Researcher: What surface does this nanobody cover on its target, the UPF0102 protein COB46_09095 from a Rhodospirillaceae bacterium?

The target sequence is: MTVSGRAKTSTKKRAQQRGRWAEVLARTMLKLKGHKILAKNYKTKVGEIDIITRKNNVIGFVEVKARRSEREAAEAISQHQKSRIERTAEHFMVHQPEHQNCDMRFDVALVTGPVSIHILYDAWRP

The starting nanobody is: QVQLQESGGGLVQAGGSLRLSCAASGTILSTALTGWYRQAPGKEREFVATIYRDDIIFYADSVKGRFTISRDNAKNTVYLQMNSLKPEDTAVYYCAVRNFSLGGRLYWGQGTQVTVSS

Here is the predicted structure of the unmutated complex.
């Protein structure tokens, strides 16, 4: 591999590290706001959800968006991505009998810096 | 003021069939996540089948191939066709709906008894 191959690998590693940090920050903030973390990186054949939480009788399905600015972070999640998250959330609910009676909510954690995070509760409704 | 009215339960011999109905008011089922759950004596309530939109349908493994969930949008009613019934299908069957316009809250019917005799 040449110097250019290392540069591409380094850029990918930095983006991956930002994503991992953003997820850590989001889970920490959600815990501080009183949520219990039920799952992280919940993967199924139909999709993936970054964070699943419970607070009181509400299950939150959280998409973590790591962006450089709040303007970029305000861009809507595509209908395709929303549909995959919704399918994955239903998969979680039907396989978790202790949570079946809880309400479902779709949230976004917007991370725009190392300590800059906003939880947008009820960010969309299917 | 979501209301769910279940019907169609009863006593049936093993191998028989029943069709459950759940008529809804106060919500539009075509835009909601609707499903059937059941609770046998001494057991936790368990998922049976759900339908969301026209193409998102899940069944519990124990009922796959025997039960079919469907919806009639004109009547705002969801159905559960139960074929090849077994004694272990004996339970109270509950209709449930999530209306995401109302914050994803789950609303339950009162339940209808299904009894499958040997």
């Amino acid at each position: 591999m040449t110097v250019s191959g290392r540069a591409k690998t380094s850029t990918k590693k930095r983006a991956q590290q930002r994503g991992r940090w953003a997820e850590v920050l989001a889970r920490t903030m959600l815990k501080l706001k009183g949520h219990k973390i039920l799952a992280k990186n919940y993967k199924t054949k139909v999709g993936e959800i970054d964070i699943i939480t419970r607070k009181n009788n509400v299950i939150g399905f959280v998409e973590v968006k790591a962006r450089r600015s709040e303007r970029e972070a305000a861009e809507a999640i595509s209908q395709h991505q929303k549909s995959r998250i919704e399918r994955t959330a239903e998969h979680f609910m039907v396989h978790q009998p202790e949570h079946q009676n809880c309400d479902m909510r779709f949230d976004v954690a917007l991370v725009t810096g190392p300590v800059s995070i906003h939880i947008l509760y009820d960010a969309w409704r299917p | 003021q979501v209301q769910l009215q279940e019907s169609g339960g009863g006593l049936v011999q093993a191998g028989g069939s029943l069709r459950l109905s759940c008529a809804a008011s106060g919500t539009i089922l075509s835009t909601a996540l609707t499903g059937w759950y059941r609770q046998a004596p001494g057991k936790e309530r368990e998922f049976v089948a759900t339908i969301y939109r026209d193409d998102i349908i899940f069944y519990a493994d124990s009922v796959k191939g025997r039960f079919t969930i469907s919806r009639d949008n004109a009547k705002n009613t969801v159905y559960l066709q139960m074929n090849s019934l077994k004694p272990e299908d004996t339970a109270v069957y509950y209709c449930a709906v999530r209306n995401f316009s109302l914050g994803g809250r789950l609303y339950w019917g009162q339940g209808t008894q299904v009894t499958v005799s040997s």

Modeller: It covers a helix carrying the target's R87, E90 and V94, the following loop at Q100 to C102, a strand with hydrophobic M104 and F106, and the tail ending at P126. All structures and binding effects here are computed predictions, not laboratory measurements. Numbering is sequential along each chain, with no antibody scheme, and each mutant is built on the running best, initially the starting nanobody.

Researcher: What does G104K do in the nanobody's CDR3 loop?

Modeller: The glycine only grazes the target's D103 and M104. With lysine, the mutant ranks far worse and cannot be placed reliably on the target. The loop may need glycine's small size or backbone freedom to lie against the strand.

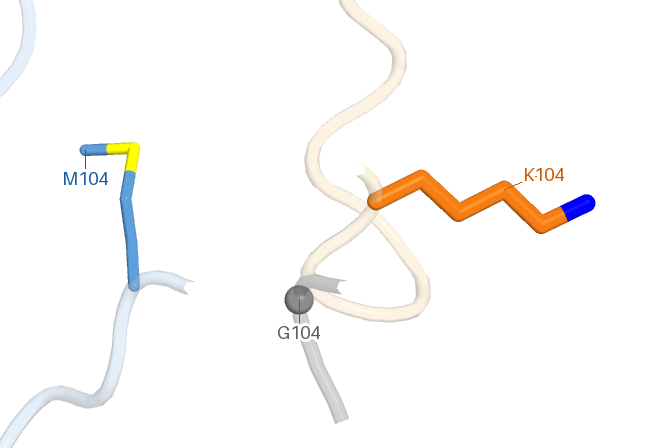
G104K beside target M104, with the old residue gray, the new one orange and the target blue. These views use one predicted model apiece and draw its polar contacts as dashes; the text counts only contacts that most of the models share.

Researcher: And the opposite charge, G104E?

Modeller: It replaces the same lightly touching glycine and comes out far behind in the prediction, with no dependable binding arrangement. Since both charges fare badly, size or backbone shape is the likelier problem.

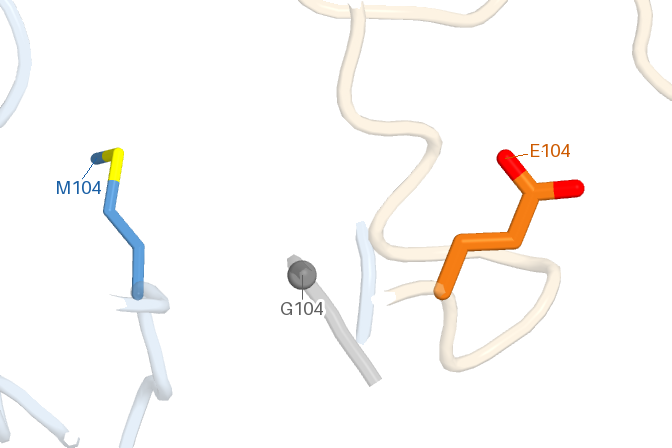
G104E overlaid on the earlier design's pose, with target M104.

Researcher: What about F100V, also in CDR3?

Modeller: The phenylalanine rests against the target's M104, F106 and P126. The valine mutant is predicted to bind far more weakly, and its placement is uncertain. Valine is hydrophobic too, but probably too short to span that patch.

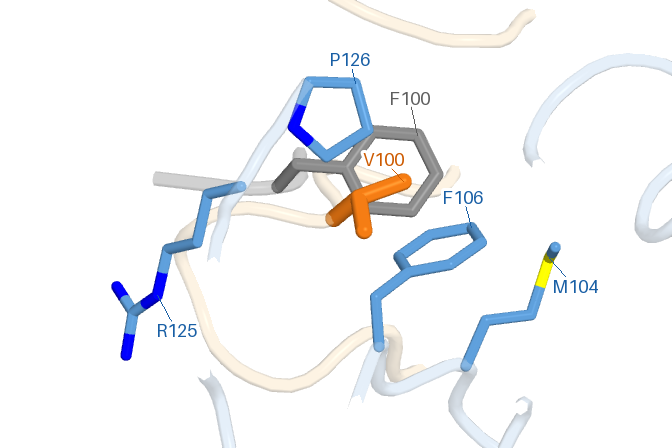
F100V overlaid on the earlier design's pose, with target M104, F106, R125 and P126.

Researcher: How does R98S fare?

Modeller: This CDR3 arginine hydrogen-bonds to the backbone of the target's Q100 and C102 and lies against its M104. The predicted effect is negative, and no clear pose emerges. Serine can donate a hydrogen bond, but presumably cannot reach those partners.

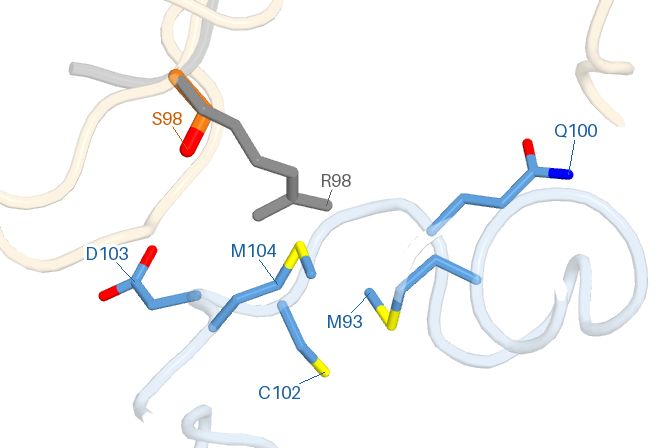
R98S overlaid on the earlier design's pose, with target M93, Q100, C102, D103 and M104.

Researcher: What happens with F100I/G104Q?

Modeller: That replaces both the ring on the target's hydrophobic patch and the glycine beside its strand. The mutant is far inferior by the score, with no trustworthy placement. The changes cannot be separated, though earlier mutants suggest either could hurt.

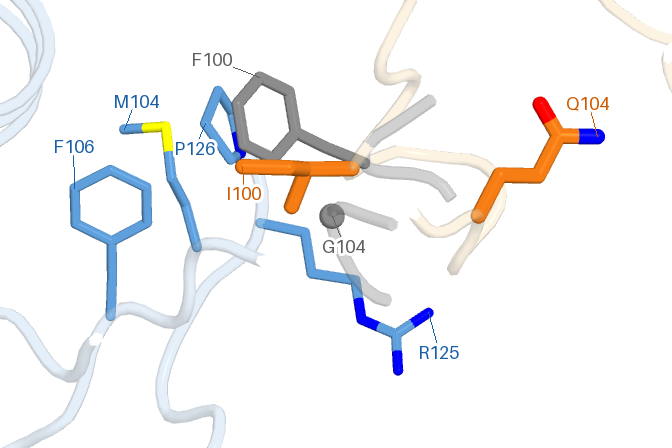
F100I/G104Q overlaid on the earlier design's pose, with target M104, F106, R125 and P126.

Researcher: And D54G, in CDR2?

Modeller: The aspartate has no lasting contact with the target. The mutant ranks about the same, so the starting design stays. Glycine finds no partner either, suggesting this side chain matters little.

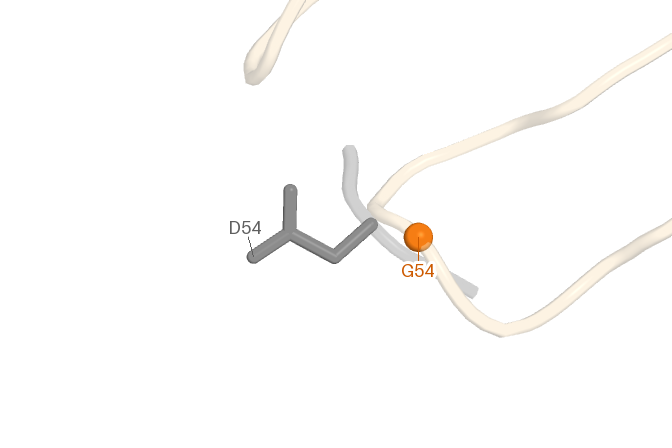
D54G, with no target residue near enough to draw.

Researcher: What does L33F do in CDR1?

Modeller: The leucine sits against E90 on the target's helix. This mutant comes out ahead in the prediction and becomes the running best. Phenylalanine keeps that contact and also reaches the target's E86. Glutamates have nonpolar stems beneath their charged tips, and a broad ring probably covers more of them.

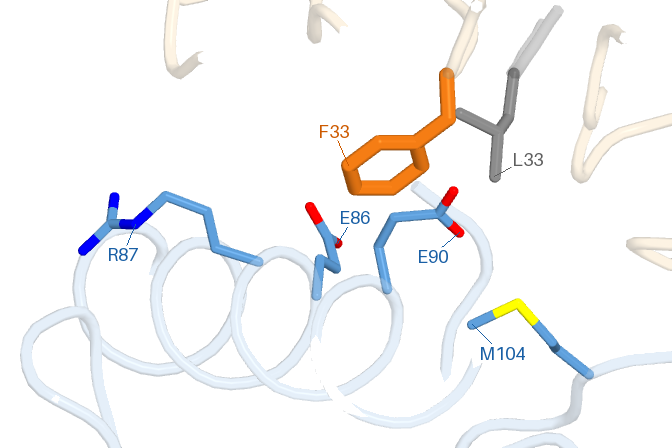
L33F with target E86, R87, E90 and M104.

Researcher: With L33F carried forward, what about R98Q?

Modeller: Here the arginine forms a salt bridge with the target's E90, alongside its earlier backbone bonds and packing. The mutant ranks far worse, and its pose is unresolved. Neither glutamine nor serine substitutes, which suggests the site needs arginine's reach, charge or multiple hydrogen-bond donors.

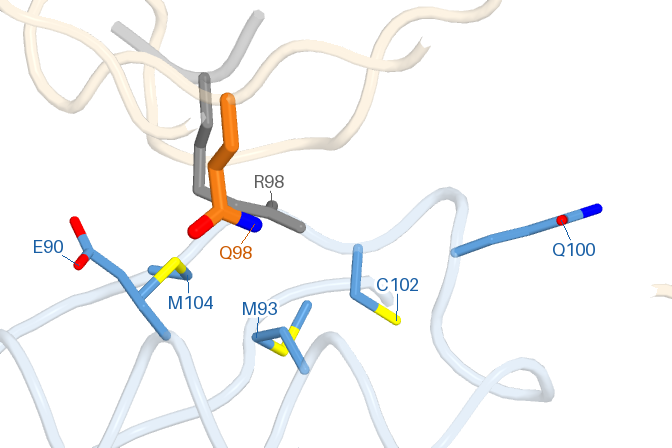
R98Q with target E90, M93, Q100, C102 and M104.

Researcher: How does R105S fare?

Modeller: This CDR3 arginine just brushes the target's D103. The mutant is predicted to bind more tightly and takes over as the running best. Serine hydrogen-bonds to that aspartate, and the nanobody's F33 now also meets the target's M104. At such close range, a short hydroxyl group may fit better than a long, flexible side chain, even one of complementary charge.

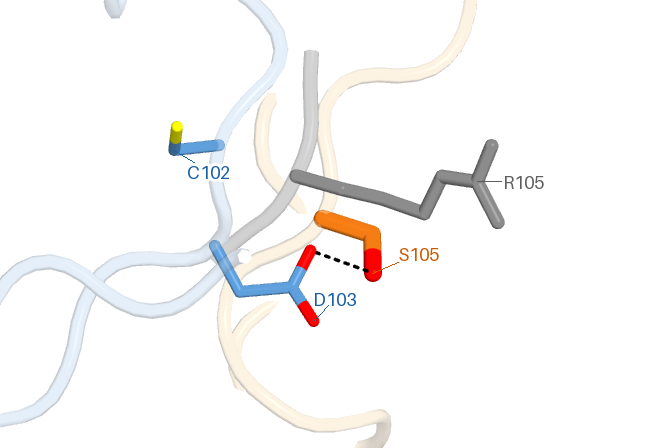
R105S with target C102 and D103.

Researcher: What about G103R/L106I, in the same loop?

Modeller: The glycine skims the target's D103, M104 and R125, while the leucine lightly touches its Q100 and N101. The pair is superior by the score, and both changes join the running best. Arginine lies against the target's D103, and isoleucine against its N101. A backbone hydrogen bond to the target's R125 also shifts from the nanobody's F100 to its L102. The loop may sit more snugly, but neither change can be credited alone.

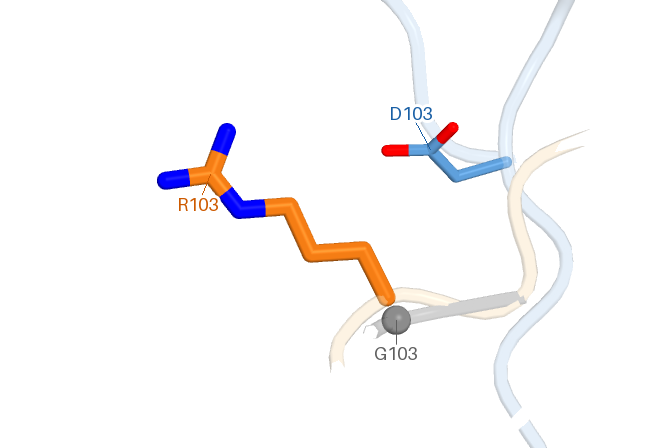
G103R with target D103.

Researcher: And R103K at that new arginine?

Modeller: The arginine leans on the target's D103. The predicted effect is neutral, so arginine stays. Lysine makes the same contact, and either long, positive side chain appears to suit that acidic neighbour.

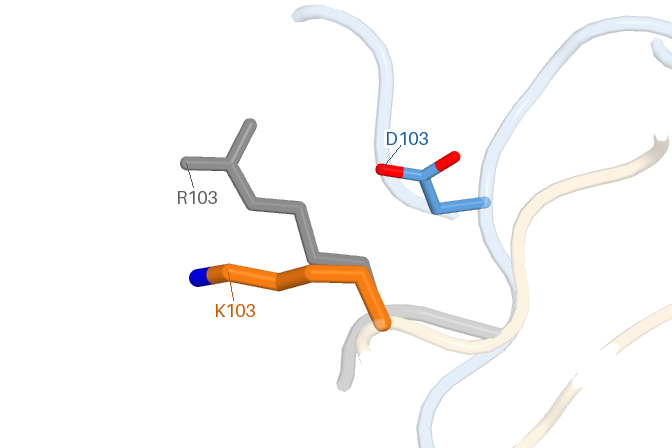
R103K with target D103.

Researcher: What does D55I do in CDR2?

Modeller: This aspartate has no consistent partner on the target. The mutant comes out behind in the prediction. Isoleucine has no partner either, and the backbone bond to the target's R125 moves from the nanobody's L102 back to F100. The local contacts do not explain the loss.

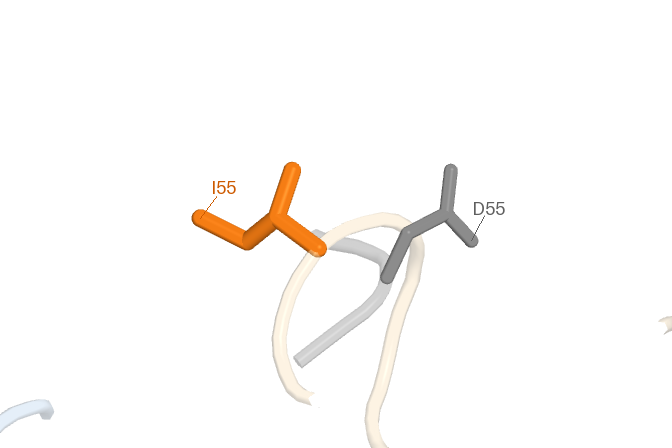
D55I, with no target residue near enough to draw.

Researcher: And next door, I56L?

Modeller: The isoleucine rests on R87 of the target's helix. The mutant comes out level in the prediction and is not kept. Leucine holds the same contact, while the nanobody's T50 gains packing against target V94 and its Y52 loses packing against target E86. Either aliphatic shape seems able to cover the arginine's stem.

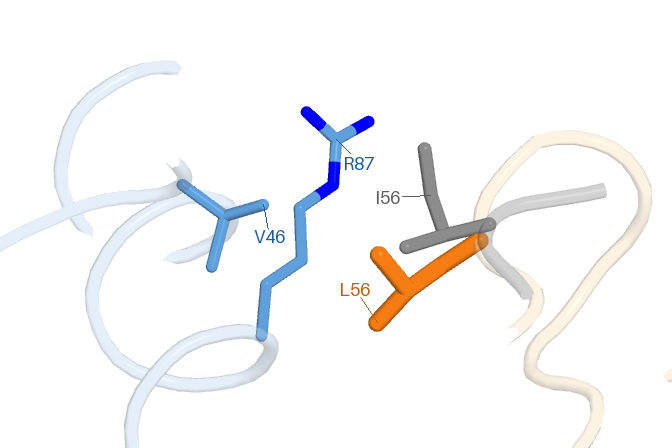
I56L with target V46 and R87.

Researcher: How does Y52K/D55I fare?

Modeller: The CDR2 tyrosine lies against the target's E86 and hydrogen-bonds to it, while the aspartate has no stable contact. This mutant is predicted to bind more weakly. Lysine forms a salt bridge with that glutamate and isoleucine stays unengaged, but the nanobody's F33 loses its contacts with target E86 and M104. D55I ranks worse alone, so lysine cannot be singled out; its salt bridge simply does not rescue the pair.

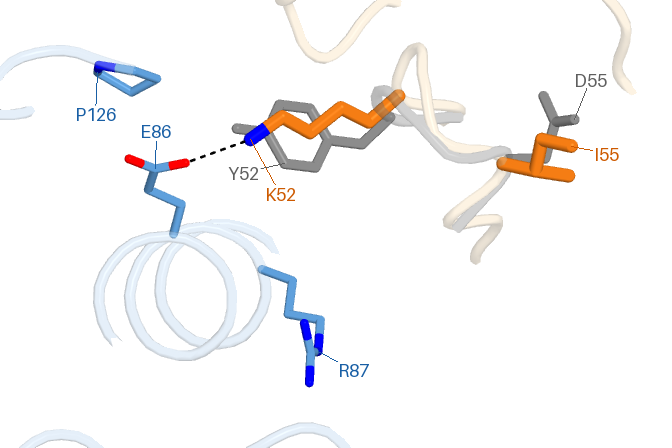
Y52K/D55I with target E86, R87 and P126.

Researcher: What about F33P/I56L?

Modeller: The phenylalanine touches the target's E86, E90 and M104, and the isoleucine its R87. The pair ranks about the same, leaving the running best unchanged. Proline retains only target E90, and leucine keeps target R87. The nanobody's Y52 also loses its hydrogen bond to target E86, and its F58 loses contact with target V46. The contacts do not explain why these losses are tolerated, but an aromatic ring at position 33 is apparently not essential here.

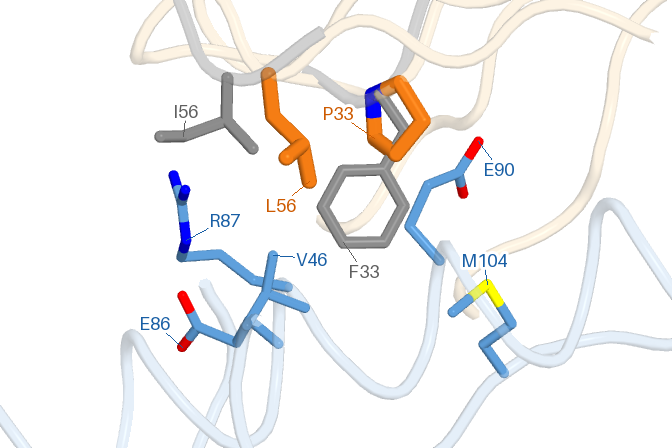
F33P/I56L with target V46, E86, R87, E90 and M104.

Researcher: What does S101R do in CDR3?

Modeller: The serine makes a backbone hydrogen bond to R125 in the target's tail. The mutant is about equal by the score, so serine stays. Arginine keeps the bond, probably because a main-chain interaction depends little on the side chain.

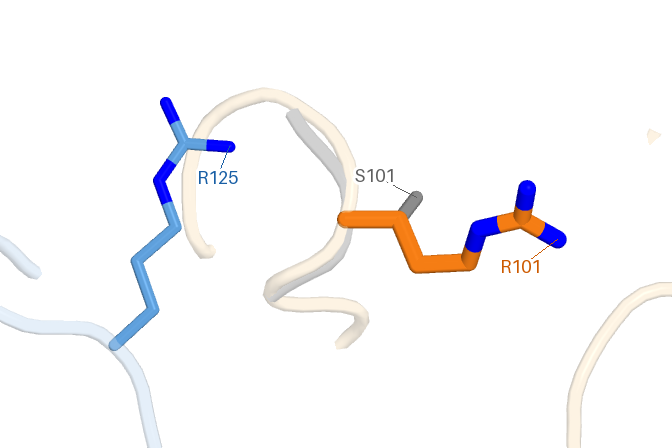
S101R with target R125.

Researcher: And L102R/I106S?

Modeller: The leucine has a backbone hydrogen bond to the target's R125, and the isoleucine sits against its N101. The predicted effect is strongly negative, with no reliable pose. The new arginine might repel the target's R125, or serine might give up useful packing; this pair cannot distinguish the two.

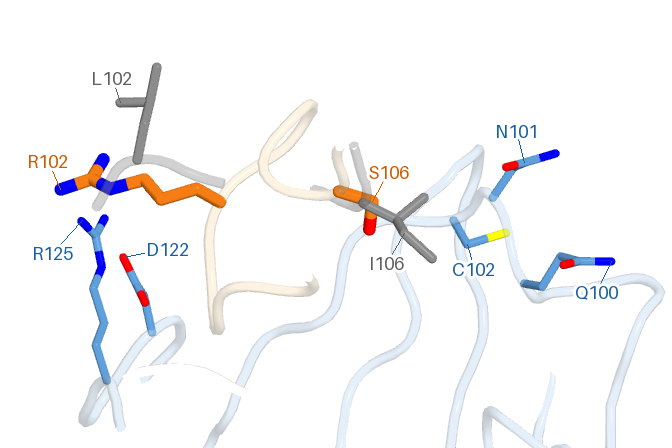
L102R/I106S overlaid on the earlier design's pose, with target Q100, N101, C102, D122 and R125.

Researcher: How does F58I fare in CDR2?

Modeller: The ring contacts the target's V46, E90 and H91. The mutant is predicted to bind about as tightly and is not carried forward. Isoleucine keeps the helix contacts and loses the one to target V46, which suggests that loop contact contributes little.

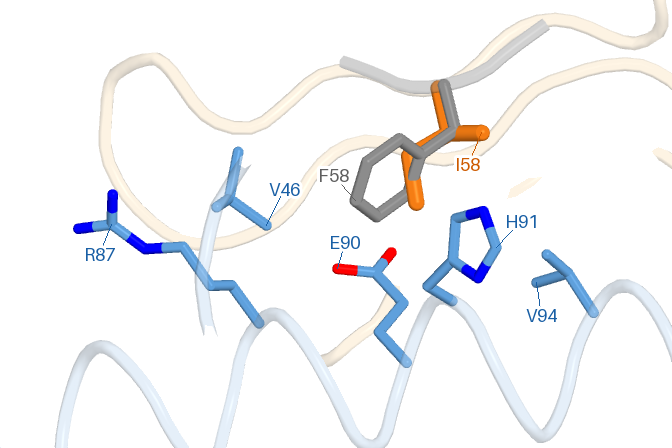
F58I with target V46, R87, E90, H91 and V94.

Researcher: Which design is best overall?

Modeller: The one carrying L33F/G103R/R105S/L106I. It ranks far better than the start, and its interface is predicted with confidence.

Its sequence is: QVQLQESGGGLVQAGGSLRLSCAASGTILSTAFTGWYRQAPGKEREFVATIYRDDIIFYADSVKGRFTISRDNAKNTVYLQMNSLKPEDTAVYYCAVRNFSLRGSIYWGQGTQVTVSS

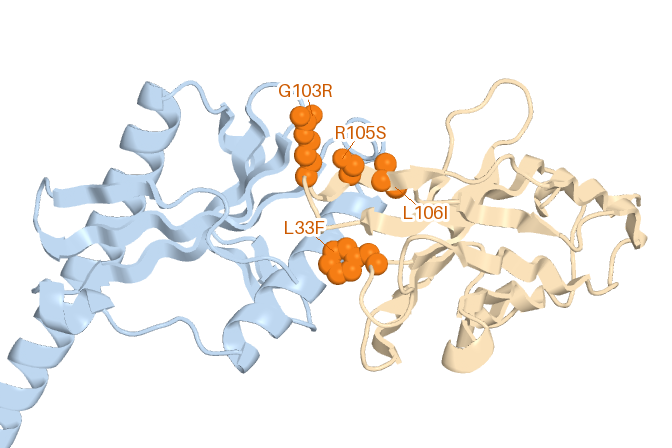
The whole final complex, with the target pale blue, the nanobody pale orange and side chains that differ from the start as orange spheres.

Researcher: So what does this target want from a binder?

Modeller: The predictions favor a CDR3 fitted closely along the target's strand, built around the nanobody's R98, F100 and G104. The arginine reaches the backbone of the target's loop, the aromatic ring covers its M104, F106 and P126, and the glycine, in the final design, bonds backbone to backbone with its M104.

Around that core, they favor a small hydrogen-bonding side chain at nanobody position 105 for the target's D103. A long, positive residue at 103 together with isoleucine at 106 is also favored, covering the target's D103 and N101.

The target's helix appears more forgiving. Phenylalanine is preferred to leucine at nanobody position 33, although proline is tolerated alongside I56L, and positions 56 and 58 accept the other hydrophobic side chains tried. In the final model, the nanobody's Y52 and R53 give target E86 a hydrogen bond and a salt bridge, while framework F47 and W108 meet target V94 and N101 respectively. Of those nanobody positions, only 52 is varied.

The predictions argue against shortening the nanobody's R98 or F100, putting a long side chain in place of G104, changing D55 to isoleucine, or combining L102R with I106S.